# Shaping a nanobody against archaeal ribonuclease P protein component 4

An aspartate stands out on a helical stretch of archaeal ribonuclease P protein component 4, a negative charge beside a phenylalanine, a leucine and a proline. With the neighboring loops, this patch forms the site our nanobody faces.

Target sequence: MSKRRKPNWINTIAYERMSILLKQAEEEFLDHPERSDRYVELTRNISTKYNIKLPEYWRGRFCKNCNKFLKPGINLRVRLSNESVISKCLECGEVMKVPYTQEKNKKG

Starting nanobody: DVQLQASGGGSVQAGGSLRLSCVASQNINKKYRMGWYRQVPGSQRERVALIYMKIITYAGSVEGRFTISRDNAKNSIYLQMNNLKPEDSAVYYCRATSSNEYWGQGTQVTVSS

Predicted complex (target, then binder):
Amino acid sequence: MSKRRKPNWINTIAYERMSILLKQAEEEFLDHPERSDRYVELTRNISTKYNIKLPEYWRGRFCKNCNKFLKPGINLRVRLSNESVISKCLECGEVMKVPYTQEKNKKG
Amino acid sequence: DVQLQASGGGSVQAGGSLRLSCVASQNINKKYRMGWYRQVPGSQRERVALIYMKIITYAGSVEGRFTISRDNAKNSIYLQMNNLKPEDSAVYYCRATSSNEYWGQGTQVTVSS
């Protein structure tokens, strides 16, 4: 009955810091790719240290193979196949497939 | 390391045109962000134009008047500057960046009224 989990303020702080880093990575993407990629590395370190998943908005925004920040339509090619979203990192060539439902999660 | 040599600057009257060239010492493939930046004394360098993969972007103040292009076979980028205005006067630098950052020596562009 009093099984309510207390908020983990450490996870809240870590999540906020990851979001800030990724926003900075996006802002630096065109002019300072080395900084952008460093912010991705820092974000992944926080995610691993605290076992925290990235926010949905940021998923797929870096390459798991080369750690570069990815922007769809620029250095990330996204295509639809029969049952998957196929993404290709144009920096290193890594291909990532994400299945999707046939309904496409567009329930309103 | 990549060495960049910029050229094509000079003096022109307002309304005139100049074409800047930047030659790299080695391959500047699509993985590089290539761009033109300019600086007036006392200010930071500002991006004028950038080309990266299939994306080209311009500063709002030069859009429609300047055109960046890339010739990978010649390891070169260019900046065609049309309808030049006195406020376009600056030292123009070409830049190549990926994991590392490289700058050309700058070339002076002076636009008189």
């Amino acid at each position: 009955m009093s099984k309510r989990r207390k908020p983990n303020w450490i996870n809240t702080i870590a999540y906020e810091r990851m979001s800030i880093l990724l926003k900075q990575a996006e802002e630096e993407f065109l002019d300072h790719p080395e900084r952008s990629d460093r912010y991705v590395e820092l974000t992944r370190n926080i995610s691993t240290k605290y076992n925290i998943k990235l926010p949905e908005y940021w998923r797929g925004r870096f390459c798991k193979n080369c750690n570069k920040f990815l922007k769809p339509g620029i250095n990330l090619r996204v295509r639809l196949s029969n049952e998957s979203v196929i993404s290709k990192c144009l920096e290193c060539g890594e291909v990532m497939k994400v299945p999707y439902t046939q309904e496409k999660n567009k329930k309103g | 390391d990549v060495q960049l040599q910029a050229s094509g600057g000079g003096s022109v009257q307002a309304g005139g045109s100049l074409r800047l060239s930047c030659v790299a010492s080695q391959n500047i493939n699509k993985k590089y962000r290539m761009g033109w930046y300019r600086q007036v004394p006392g200010s930071q360098r500002e991006r004028v134009a950038l080309i990266y993969m299939k994306i080209i972007t311009y500063a709002g103040s030069v859009e429609g008047r300047f055109t960046i292009s890339r010739d990978n076979a010649k390891n070169s980028i260019y900046l065609q500057m049309n309808n030049l205005k006195p406020e376009d006067s600056a030292v123009y630098y070409c830049r190549a960046t990926s994991s590392n950052e490289y700058w050309g020596q700058g070339t002076q562009v002076t636009v008189s009224s």

Every structure here is predicted, and every verdict on binding is computed from those structures, not measured. Numbering runs sequentially along each chain, without an antibody scheme.

At the start, binder Tyr37, Arg47 and Arg95 engage that aspartate, Asp31. Binder Arg33 hydrogen-bonds to the backbone of target Phe29 and Leu30, and binder Tyr52 to Asn75 and Glu91 in the target's loops. Each variant is made from, and compared with, the best design so far: the baseline.

## 1. Positions 54 and 98

What happens when K54E/S98R rearranges the binder's charges? The result is a predicted gain. Ser98 only grazed target Pro33 and Glu34, whereas Arg98 forms a salt bridge with target Glu91, despite the target's positive Lys68 nearby. Glu54 makes no lasting contact, so the bridge is the likelier cause, though neither substitution is tested alone. Both enter the baseline.

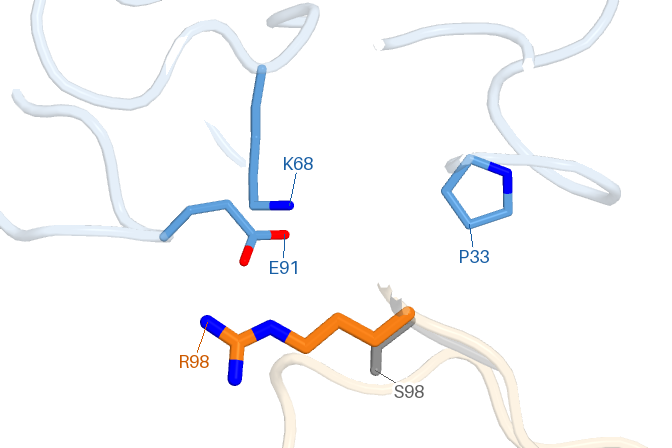
S98R is shown with the old side chain in gray, the new one in orange, and target Pro33, Lys68 and Glu91 in blue. The close-ups each come from a single predicted structure, whose polar contacts are dashed; the description keeps to bonds found in a majority of the models.

## 2. Positions 30, 53 and 55

How does K30N/M53L/I55F fare? The modelled interface improves. Phe55 keeps isoleucine's contact with target Ile74 and also reaches Leu30, plausibly covering more nonpolar surface. Leu53 retains target Asn75 and Leu90 but gives up Ile74 and Glu91, while binder position 30 stays out of steady contact. All three substitutions carry forward.

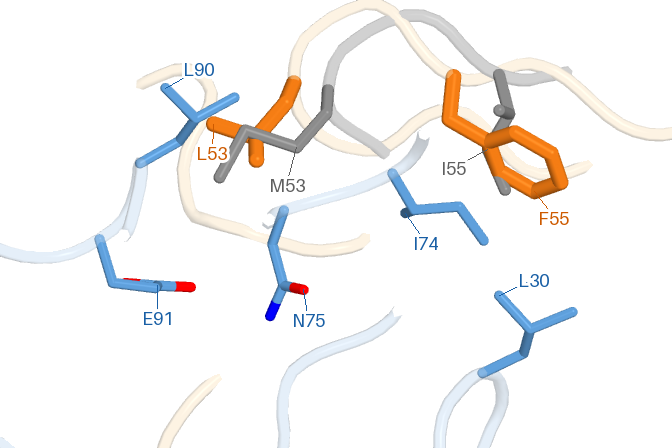
M53L and I55F appear with target Leu30, Ile74, Asn75, Leu90 and Glu91.

## 3. Positions 50 and 97

What would you expect from L50R/T97F? It brings a large predicted loss, and the baseline stands. Binder Leu50 rested against target Leu30, and Thr97 against target Pro33. The variant cannot be placed reliably, so a charge beside leucine and excess bulk beside proline are only possible explanations.

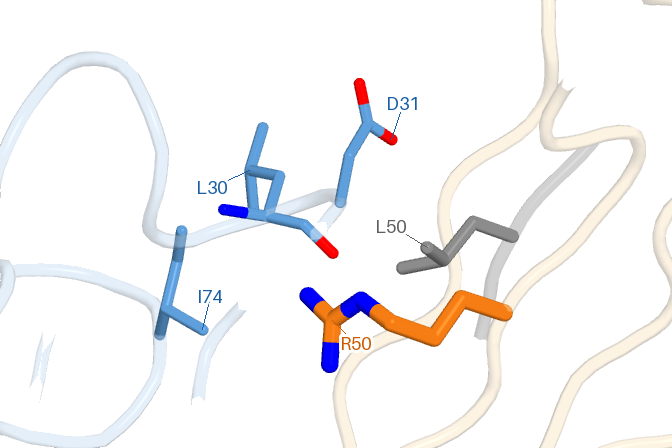
L50R is drawn near target Leu30, Asp31 and Ile74.

## 4. Positions 33, 55 and 57

Where does R33H/F55Y/T57I take us? It is computed to be unfavorable and is dropped. His33 keeps the backbone hydrogen bonds, Tyr55 keeps the ring's contacts, Ile57 settles against target Leu30, and binder Arg98 gains partners. However, binder Tyr52 loses its hydrogen bond to target Asn75, and binder Lys31 its packing against target Glu91. These mixed changes leave the cause unclear.

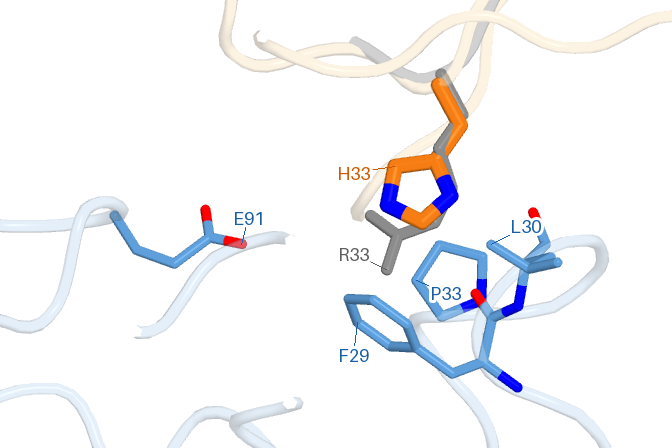
R33H faces target Phe29, Leu30, Pro33 and Glu91.

## 5. Positions 50 and 55

What if L50Y/F55T adds one ring and removes another? The modelled interface deteriorates sharply, so neither substitution stays. Both original side chains met target Leu30, with Phe55 also covering Ile74; now no dependable arrangement emerges. Small, polar threonine may cover that patch poorly, or tyrosine may crowd it.

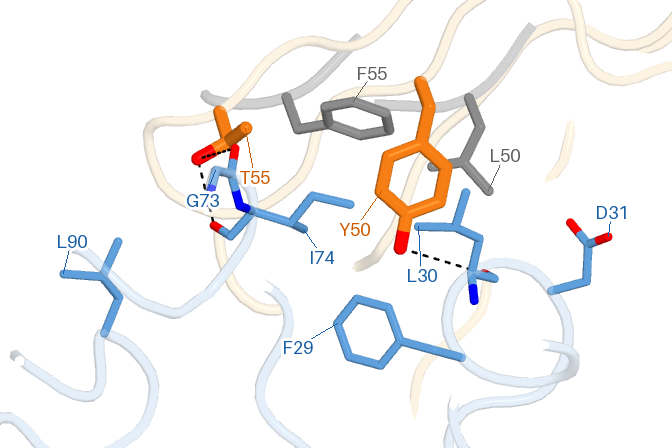
F55T and L50Y are shown among target residues including Leu30, Asp31 and Ile74.

## 6. Positions 33, 52 and 98

Can arginine and tyrosine trade roles, as in R33Y/Y52R/R98Y? The trade is predicted to destabilize the complex and is set aside. Tyr33 still touches target Phe29 and Pro33 but lacks the backbone hydrogen bonds. Arg52 takes over the salt bridge to target Glu91, abandoning Phe29, Ile74 and Asn75. Tyr98's new contacts, including a hydrogen bond to target Asp37, apparently do not compensate.

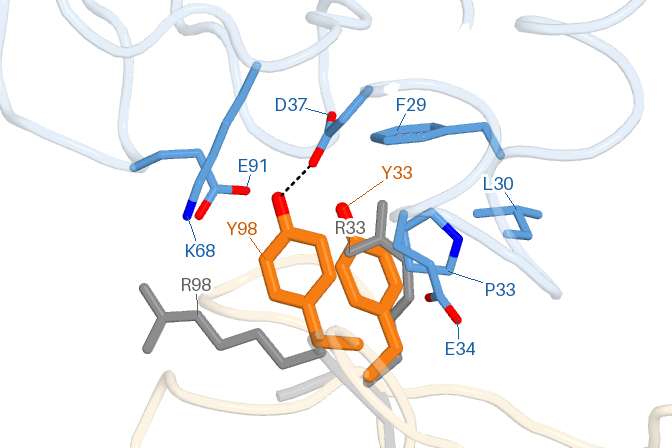
R33Y and R98Y appear with target residues including Phe29, Pro33, Asp37 and Glu91.

## 7. Positions 52, 55 and 95

What comes of the conservative set Y52F/F55W/R95K? We get a predicted loss and keep the baseline. Trp55 and Lys95 preserve their predecessors' contacts. Phe52, lacking a hydroxyl, loses the hydrogen bonds to target Asn75 and Glu91 and also leaves Phe29. Binder Arg98's salt bridge disappears too, suggesting that the polar network around Glu91 matters.

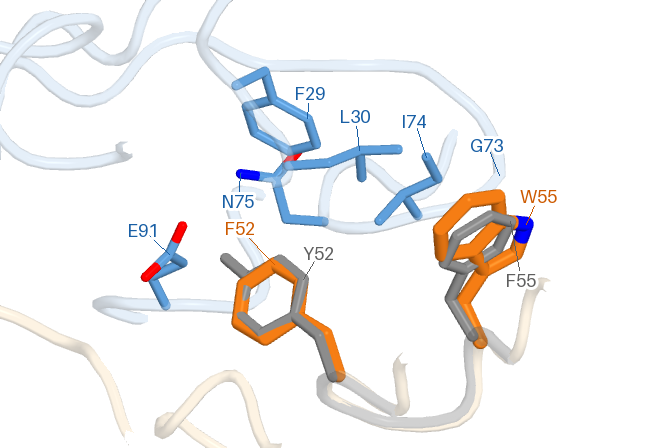
Y52F and F55W sit beside target residues including Leu30, Ile74, Asn75 and Glu91.

## 8. Positions 50, 52 and 55

How does the site receive L50F/Y52F/F55L? This variant is computed to be unfavorable and goes no further. Positions 50 and 55 keep their partners, and binder Glu54 gains a salt bridge with target Arg77. Yet Phe52 again lacks tyrosine's hydrogen bonds, and binder Arg98 again loses its bridge. The repetition points toward the hydroxyl without isolating it.

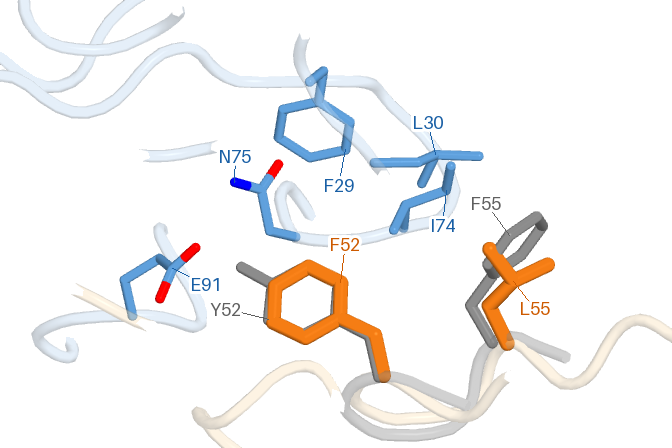
Y52F and F55L are drawn with target Phe29, Leu30, Ile74, Asn75 and Glu91.

## 9. Positions 33, 57 and 95

Which way does R33N/T57I/R95K move the design? It is predicted to destabilize the complex greatly and is discarded. Positions 57 and 95 behave as before, but the shorter Asn33 holds target Leu30 and Pro33 while losing Phe29. Binder Tyr52's bond to target Asn75 and binder Arg98's bridge also vanish, so shortening position 33 may disturb its neighbors.

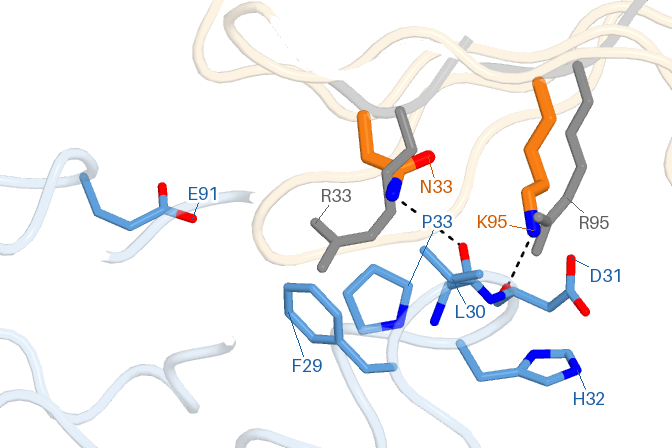
R33N and R95K appear with target residues including Phe29, Leu30, Asp31 and Pro33.

## 10. Positions 33, 52 and 99

What do the smaller residues of R33G/Y52N/S99G bring? They give a large predicted loss, leaving the baseline in place. Binder Ser99 merely brushed target Glu34, whereas Arg33 and Tyr52 supplied both packing and hydrogen bonds. Their removal is the likelier cause, though the variant's placement is too uncertain to read.

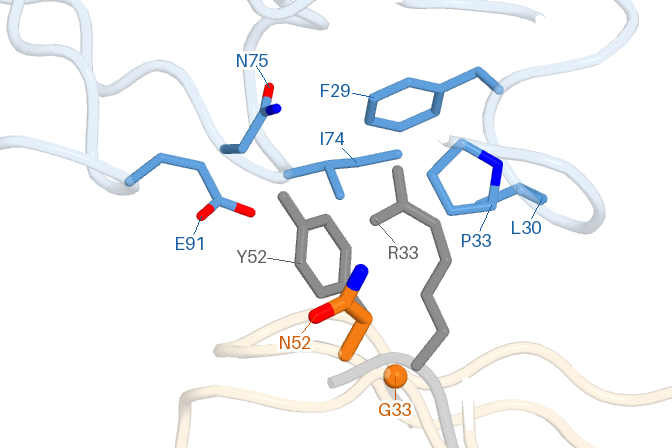
Y52N and R33G are laid onto the earlier design's pose beside target Phe29, Leu30, Pro33, Ile74, Asn75 and Glu91.

## 11. Positions 55, 57 and 97

And what of F55Y/T57V/T97V? The prediction is essentially unchanged, so the baseline stays. Tyr55 still spans target Leu30 and Ile74, Val57 skims Leu30, and Val97 meets target Pro33. Valine resembles threonine in shape, and the hydroxyls added or removed seem to matter little here.

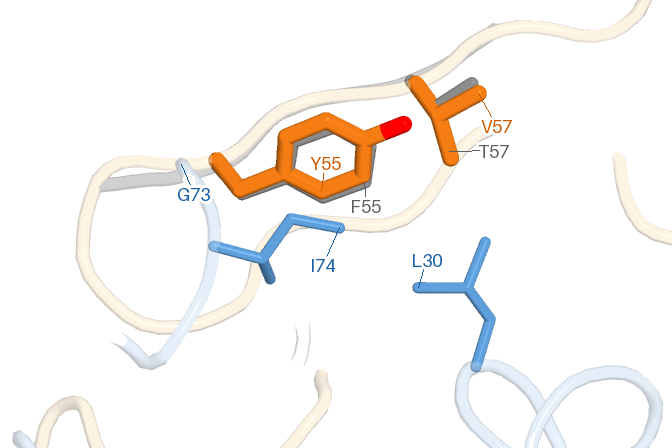
F55Y and T57V are shown near target Leu30, Gly73 and Ile74.

## 12. Positions 28, 34 and 97

What follows from I28L/M34R/T97L? It is predicted to stabilize the complex and becomes the baseline. Binder positions 28 and 34 have no persistent target contact before or after, while Leu97 offers target Pro33 a larger nonpolar surface. Elsewhere, binder Arg95 gains a salt bridge with target Asp31 and binder Arg47 reaches Leu30, although Arg33 stops packing against target Phe29. Leucine is a plausible contributor, but indirect effects of the other two remain possible.

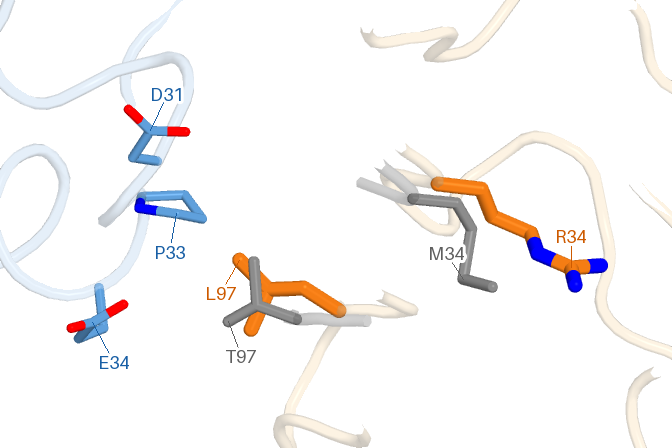
T97L and M34R appear with target Asp31, Pro33 and Glu34.

## 13. Positions 52 and 97

How does Y52W/L97T compare? The modelled interface deteriorates, and we retain the baseline. Trp52 lies against target Phe29, Ile74, Asn75 and Glu91 without tyrosine's hydrogen bonds. Thr97 still touches target Pro33, but binder Arg95's salt bridge, which arrived alongside Leu97, is gone. Either substitution could be responsible.

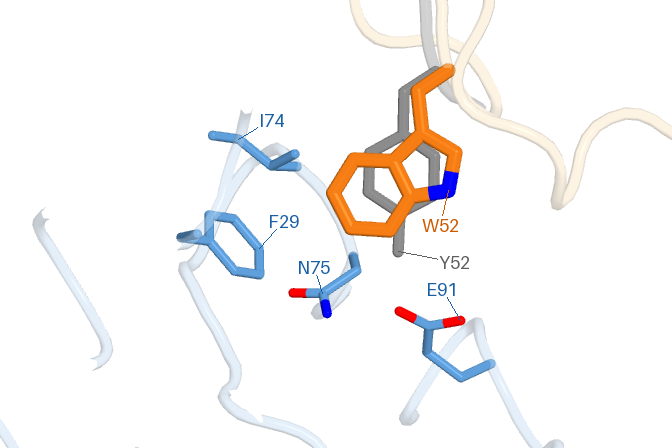
Y52W is drawn against target Phe29, Ile74, Asn75 and Glu91.

## 14. Positions 33, 55 and 57

What is your guess for R33Y/F55P/T57S? It is computed to be strongly unfavorable and is not kept. The binder shifts: Tyr33 exchanges the backbone hydrogen bonds for bonds to target Asn75 and Glu91, while Pro55 loses hold of target Leu30 and Ile74. Ser57 remains marginal. The new contacts seem a poor replacement for the original anchors.

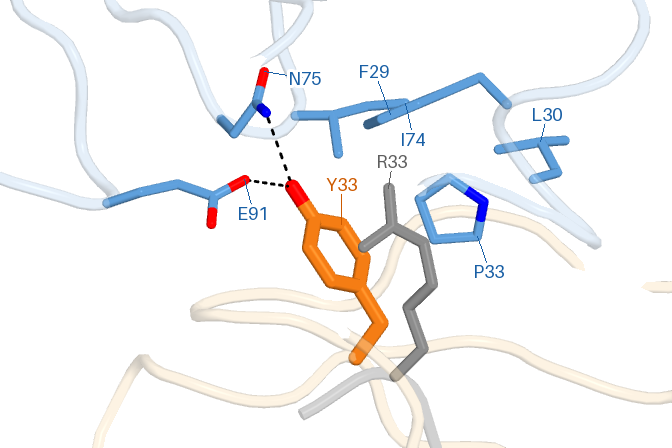
R33Y sits among target Phe29, Leu30, Pro33, Ile74, Asn75 and Glu91.

## 15. Positions 52, 53 and 55

What happens when Y52T/L53F/F55L redistributes bulk along CDR2? A predicted loss follows, and the baseline holds. Phe53 spreads across target Gly73, Ile74, Leu76, Arg77 and Leu90. However, Thr52 bonds to the backbone of target Gly73 instead of to Asn75 and Glu91, and Leu55 leaves target Leu30 and Ile74 for Gly73. Binder Lys31 releases Glu91, and binder Arg95 loses its bridge. Broader packing at one position apparently cannot offset this.

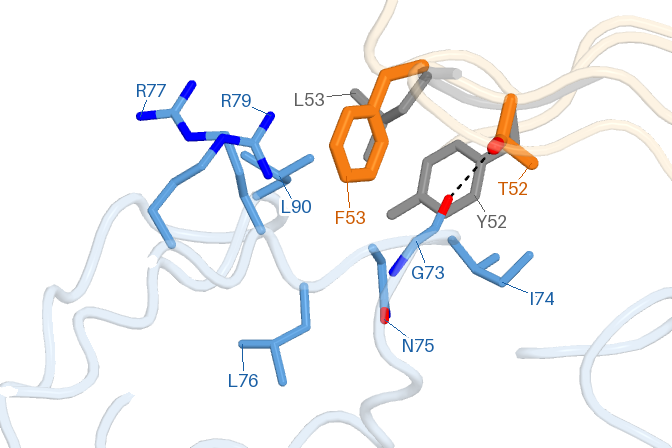
L53F and Y52T are shown, with the old binder laid onto the new pose, near target residues including Gly73, Ile74, Arg77 and Leu90.

## 16. Positions 33, 53 and 55

How does the complex respond to R33Q/L53H/F55D? The predicted loss is large, and the variant is dropped. With no trustworthy placement, we can reason only from the old contacts. Asp55 would put a charge against target Leu30 and Ile74, His53 would bring polarity to target Leu90, and Gln33 may lack arginine's reach.

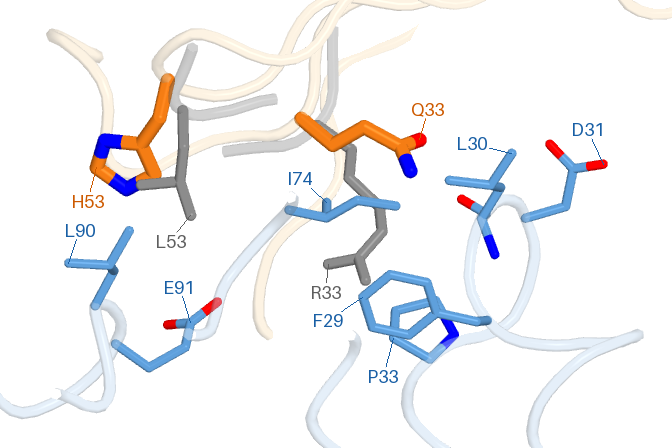
R33Q and L53H are laid onto the earlier design's pose near target residues including Phe29, Leu30, Pro33 and Leu90.

## What this target wants

The best design overall is variant 12, a large predicted gain over the start. It carries I28L/K30N/M34R/M53L/K54E/I55F/T97L/S98R, and its interface is modelled with confidence.

Final nanobody: DVQLQASGGGSVQAGGSLRLSCVASQNLNNKYRRGWYRQVPGSQRERVALIYLEFITYAGSVEGRFTISRDNAKNSIYLQMNNLKPEDSAVYYCRALRSNEYWGQGTQVTVSS

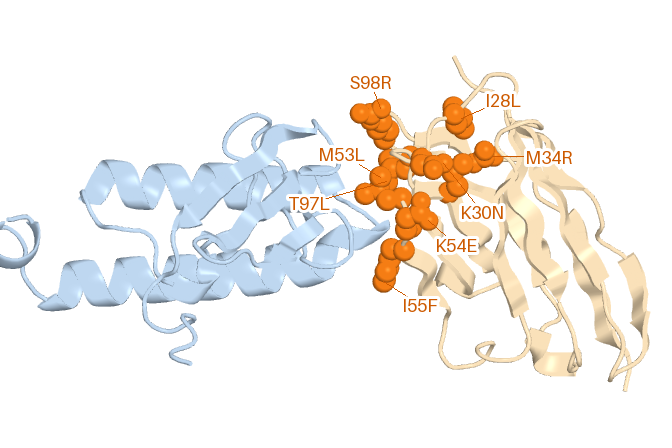
The final complex shows the target in pale blue and the binder in pale orange, with side chains that differ from the start as orange spheres.

The predictions favor a binder with Arg33 bonding to the target backbone at Phe29 and Leu30, and Tyr52 combining ring packing with hydrogen bonds to target Asn75 and Glu91. They also favor polar and positive partners for the target's acids: binder Tyr37, Arg47 and Arg95 around Asp31, and binder Lys31 and Arg98 at Glu91.

Nonpolar contacts complete the preferred interface: phenylalanine, or apparently tyrosine, at binder position 55 across target Leu30 and Ile74, Leu53 against target Leu90, and Leu97 against target Pro33.

The predictions argue against replacing binder Arg33 or Tyr52, putting threonine, proline or aspartate at 55, or placing arginine or an aromatic ring at 50. Because every variant combines substitutions, each of these preferences remains an inference.